Biochemist: The target is an NTF2 fold immunity protein domain-containing protein from Flavobacteriaceae.

Target sequence: MKRAIVILLTLVFYSCMDTKAKENSGMNVKSPTQLTEEFIVDYKEWNDLAYILSNSDDESADEKIEKAYHDLILKYCSPDKKYQGIVYGSEADHCGEQEKITEEIIDDEVAIVKTTFKDREFDFMEYNYEYRYIKTDSKWILDEVYLVDEDGKYEGL

Starting nanobody, numbered sequentially like the target: EVQLVESGGGLVQPGGSLRLSCAASGSISRILAMAWYRQAPGKGRELVAGIASDGETVYADSVKGRFTISRDNAKNTLYLQMNSLRPEDTAVYYCAFLSLSPGRFHIRSYWGQGTLVTVSS

Structural biologist: All the structures and binding outcomes here are computed predictions rather than measurements.

Biochemist: The first variant makes A96→R and G103→L in the binder's CDR3. A96 rests against target F122, while G103 only grazes target Q84. What happens?

Structural biologist: Predicted affinity decreases, so the start remains the working design. R96 keeps F122 and forms a salt bridge with target E121, and L103 meets target V87. However, binder A35 and L47 lose target F124, and binder L98 loses target M125. That lost packing may outweigh the gains, though either edit could be responsible.

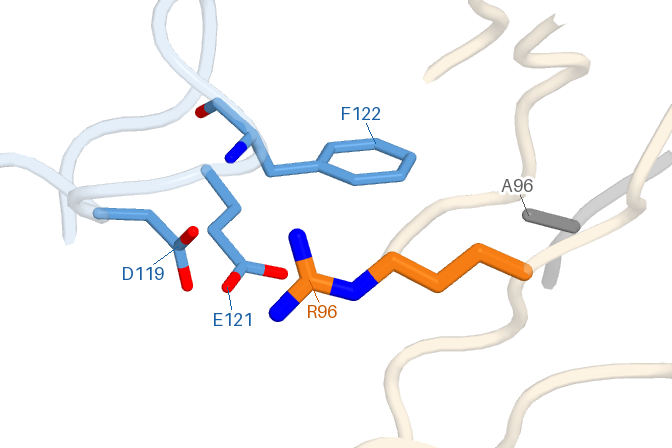
Binder edit A96→R near target D119, E121 and F122, with the old side chain gray, the new one orange and target residues blue. In every panel, a dashed line is a polar contact in that particular model; the description keeps to bonds found in a majority of the models.

Biochemist: What about L32→R and A33→V in CDR1? L32 brushes target M125 and Y127, and A33 sits against F122, F124 and M125.

Structural biologist: Predicted affinity decreases sharply, and the pair is dropped. No reliable binding pose emerges, so new contacts are unknown. Valine might crowd that hydrophobic patch, or arginine might bring an unwelcome charge to it.

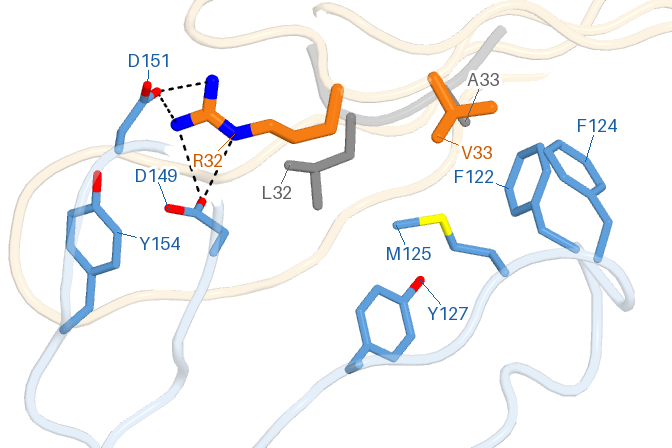
Binder edits L32→R and A33→V near target F122, F124, M125 and Y127.

Biochemist: And A33→L, at the same patch, with S53→D in CDR2, where serine hydrogen-bonds to target E150?

Structural biologist: There is a large decrease in predicted affinity, with no trustworthy pose, so neither is kept. Aspartate could repel E150. Both larger residues tried at 33 may also lack room, but neither appears alone.

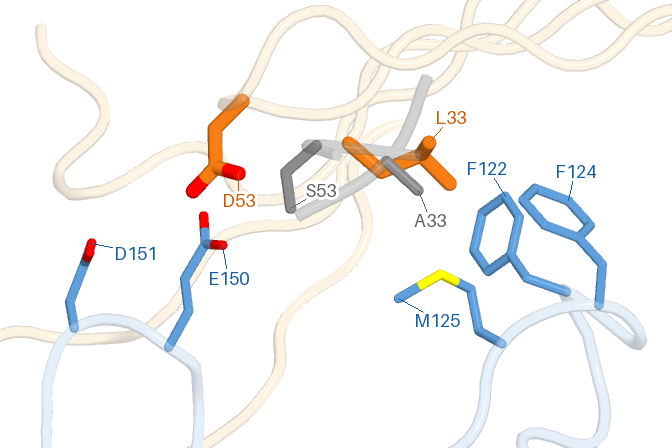
Binder edits A33→L and S53→D near target F122, F124, M125 and E150.

Biochemist: Next come R30→A and A35→L in CDR1. R30 forms salt bridges with target D149 and D151 and a hydrogen bond with Y154. A35 lies against target F122 and F124.

Structural biologist: Predicted affinity decreases steeply, and the start stays. The binder's placement is too uncertain to read contacts. Alanine cannot pair with the aspartates, and leucine may collide with the rings; either could explain it.

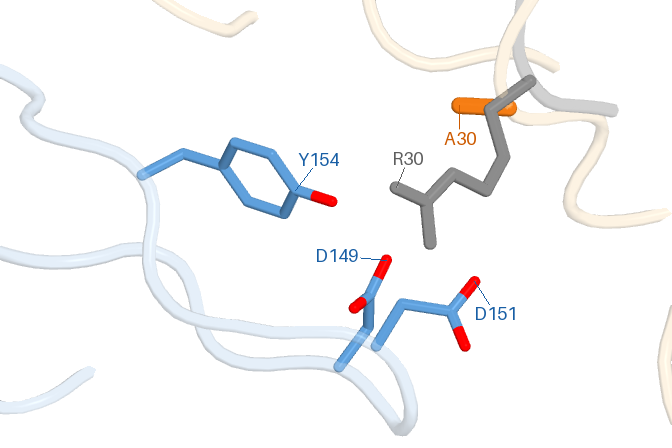
Binder edit R30→A near target D149, D151 and Y154, with the variant laid onto the earlier design's pose.

Biochemist: Suppose R30→K comes with R104→S in CDR3. R30 has those aspartate partners. R104 hydrogen-bonds to target Y43 and the backbone of G85 and G156, and lies along Q84 and V87.

Structural biologist: Predicted affinity increases, making this the working design. K30 forms salt bridges with target D149, E150 and D151, and binder L32 settles onto target Y127. S104 only skims target V87 and E155. Lysine suits the acidic cluster, and arginine's contacts at 104 may have come with strain, but this variant cannot separate the edits.

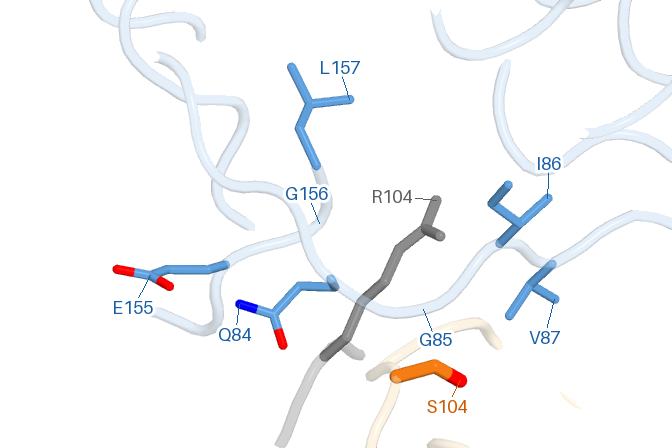
Binder edit R104→S near target Q84, G85, V87, E155 and G156.

Biochemist: What does F105→G do alone? In the working design, this CDR3 ring leans on target Y154 and E155.

Structural biologist: It increases predicted affinity and is carried forward. G105 makes a backbone-to-backbone hydrogen bond with target E155, and binder H106 now packs against target G156 and hydrogen-bonds to its backbone. Binder S109 loses a hydrogen bond to target E121. Glycine's small size and flexibility probably let the loop fit the target's main chain more closely.

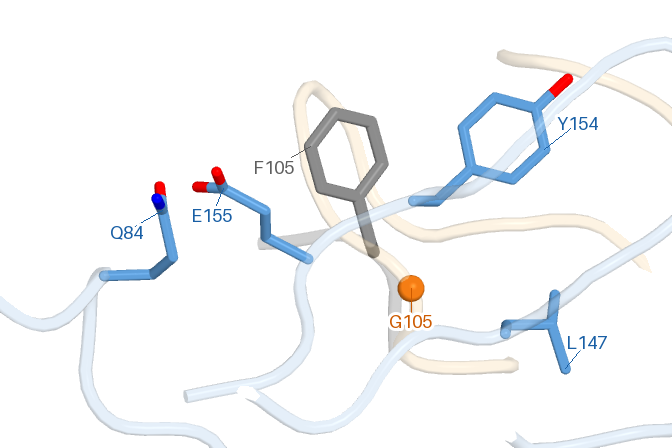
Binder edit F105→G near target Y154 and E155.

Biochemist: How about going back with K30→R, where lysine pairs with target D149, E150 and D151?

Structural biologist: Predicted affinity holds about steady, so K30 stays. Arginine keeps the salt bridges and packs against D151, while binder D54's backbone gains a hydrogen bond to E150. Either positive residue seems adequate, which points indirectly to R104→S as the source of the earlier gain.

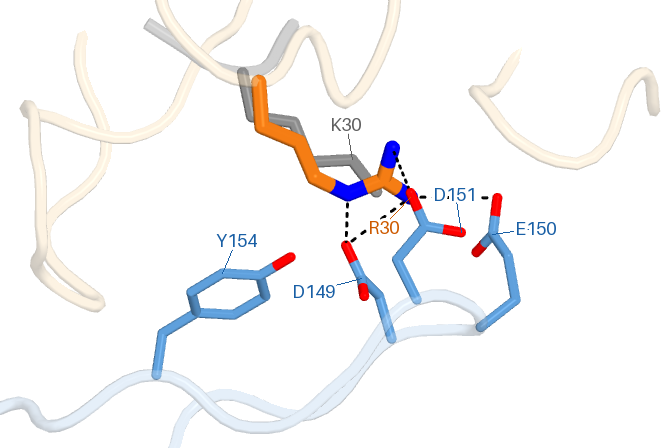
Binder edit K30→R near target D149, E150 and D151.

Biochemist: And E56→R in CDR2, where glutamate has no lasting contact with the target?

Structural biologist: Predicted affinity is essentially unchanged, and the edit is left out. R56 hydrogen-bonds to the backbone of target F124, but a bond at the rim may do little more than replace one with water.

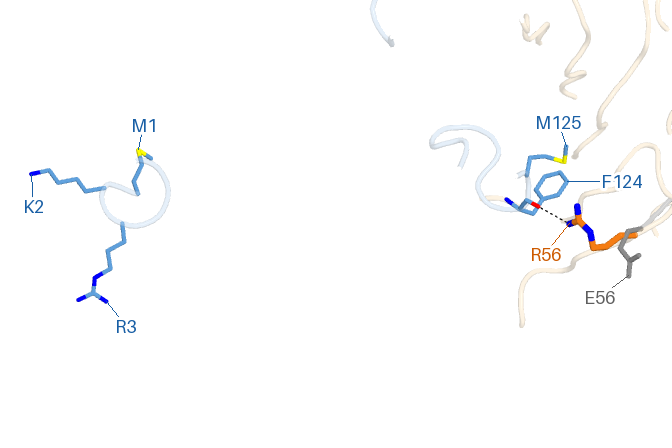
Binder edit E56→R near target F124 and M125.

Biochemist: Take A52→K in CDR2 with S109→K in CDR3. A52 is only just in reach of target F124 and M125, as S109 is of E121 and F122.

Structural biologist: Predicted affinity increases, and both join the working design. K52 lies against F124 and M125. K109 forms salt bridges with target E91, D119 and E121 and rests on F122, while binder framework residue W111 gains contacts with E121 and F122. Lysine offers a hydrocarbon stem for packing and a positive tip for acids, so either edit could contribute.

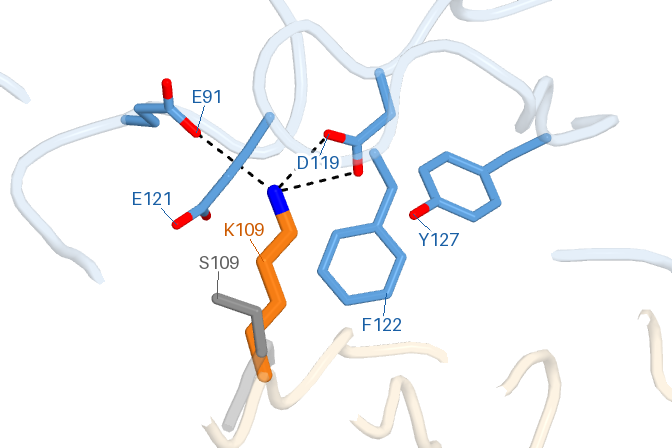
Binder edit S109→K near target E91, D119, E121 and F122.

Biochemist: What follows from S29→F in CDR1 and I107→V in CDR3? S29 has no stable partner, and I107 touches target Y127 and L147.

Structural biologist: Little changes in predicted affinity, and neither is adopted. F29 reaches target Y154, while the shorter V107 keeps Y127 but loses L147. The edits might cancel, or both might matter little.

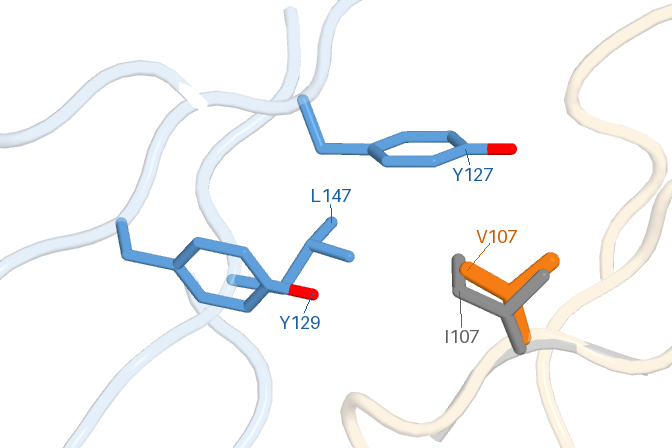
Binder edit I107→V near target Y127, Y129 and L147.

Biochemist: Consider S53→P, at the CDR2 serine bonded to target E150, with F97→T in CDR3, where the ring has only glancing contact with target F122.

Structural biologist: Predicted affinity decreases, so the working design stands. P53 loses E150, and T97 remains marginal to the interface. Binder L32 also loses target Y127, K52 loses M125, and W111 loses its hydrogen bond to E121. Proline lacks serine's hydroxyl and could distort the loop, but F97 may equally have been supporting the binder's own structure.

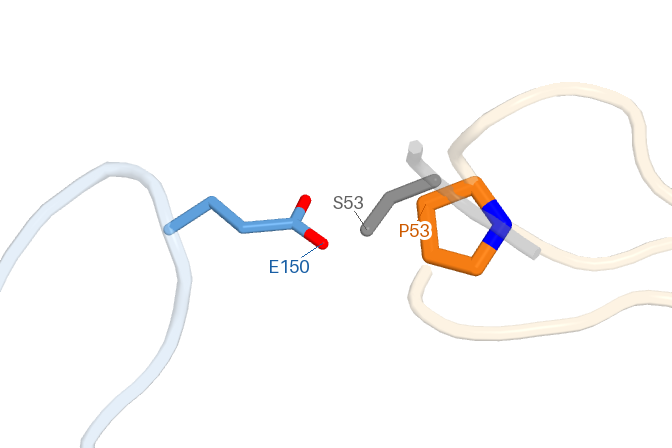
Binder edit S53→P near target E150.

Biochemist: What if K30→R, at the target's D149–D151 cluster, accompanies V58→T in CDR2, where valine packs against target F124?

Structural biologist: Predicted affinity stays roughly level, and both are set aside. R30 preserves the salt bridges and T58 still meets F124, so charge and shape appear largely conserved.

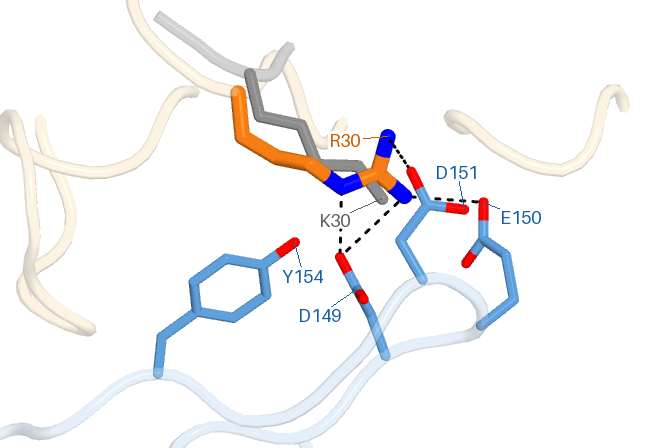
Binder edit K30→R near target D149, E150 and D151.

Biochemist: And V58→T by itself, at that F124 contact?

Structural biologist: There is no clear change in predicted affinity, so V58 remains. Threonine keeps the contact, probably because it is branched like valine. Binder framework residue Y37 gains a hydrogen bond to the backbone of target D123, without evident benefit.

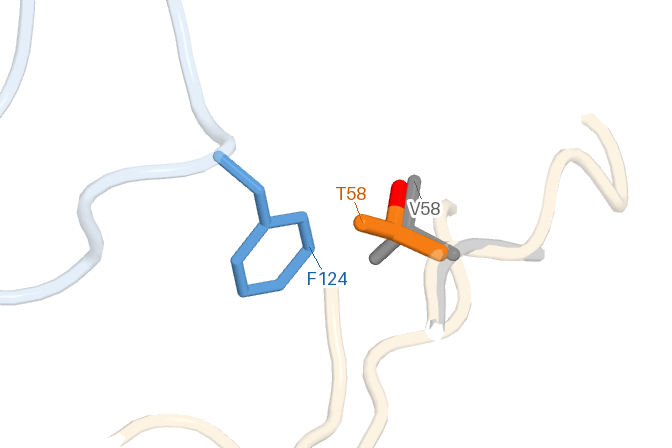
Binder edit V58→T near target F124.

Biochemist: Now G105→F and K109→S restore starting residues in CDR3. G105 bonds to target E155's backbone, and K109 engages E91, D119, E121 and F122.

Structural biologist: Predicted affinity decreases, so G105 and K109 are retained. F105 packs against target Y154 and E155, but its backbone bond disappears, as do binder H106's contacts with target G156. S109 touches F122 and hydrogen-bonds to E121, without the salt bridges. This fits the earlier benefit of glycine, though it leaves K109's own share unresolved.

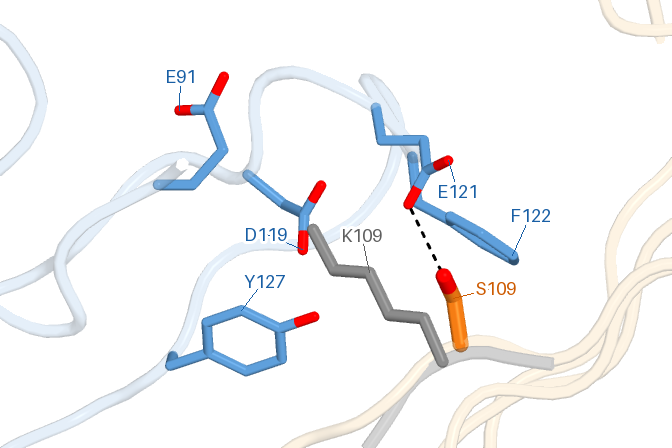
Binder edit K109→S near target E91, D119, E121 and F122.

Biochemist: How does S29→F fare alone, replacing the CDR1 serine that has no steady target contact?

Structural biologist: Predicted affinity remains about the same, and S29 stays. F29 again rests on target Y154, apparently adding little. That suggests I107→V was also close to neutral in the earlier pair.

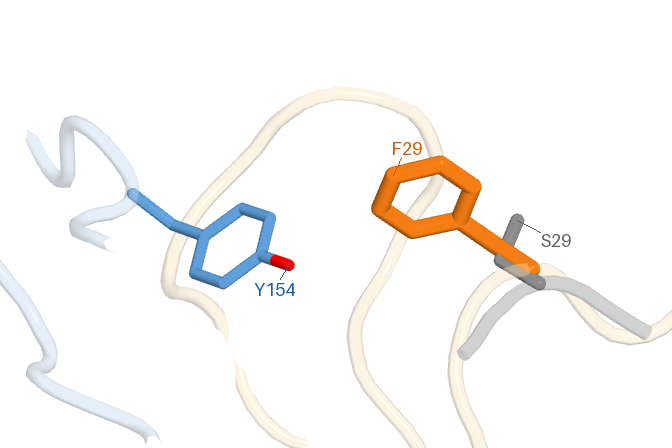
Binder edit S29→F near target Y154.

Biochemist: Which design is best overall?

Structural biologist: The working design carrying R30→K, A52→K, R104→S, F105→G and S109→K. Its predicted affinity is far above the start's, and its interface is modelled with confidence.

Final sequence: EVQLVESGGGLVQPGGSLRLSCAASGSISKILAMAWYRQAPGKGRELVAGIKSDGETVYADSVKGRFTISRDNAKNTLYLQMNSLRPEDTAVYYCAFLSLSPGSGHIRKYWGQGTLVTVSS

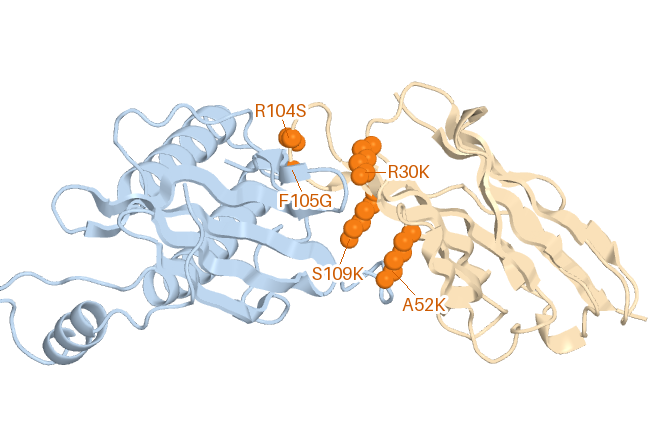
The whole final complex, with the target pale blue, the binder pale orange and side chains that differ from the start as orange spheres.

Biochemist: So what does this target want from a binder?

Structural biologist: The predictions favor a close hydrophobic fit around target F122, F124, M125 and Y127. Binder A33, A35 and A96 supply small side chains, with L32, L47, V58, L98, W111 and the stem of K52 packing alongside. Binder L100 and I107 cover target L147. Threonine is tolerated at 58, and probably valine at 107.

They also favor positive charge facing the acidic clusters: lysine or arginine at binder 30 for target D149, E150 and D151, and lysine at 109 for E91, D119 and E121. Binder S53 adds a hydrogen bond to E150. In CDR3, glycine at 105, and probably serine at 104, suit a loop that meets the backbone of target E155 and G156.

The models argue against phenylalanine at binder 105. Larger residues at 33, 35 or 96, loss of charge at 30, and aspartate or proline at 53 also look risky, although each appears only alongside another edit. Extra contacts from 29 or 56 bring no clear predicted gain.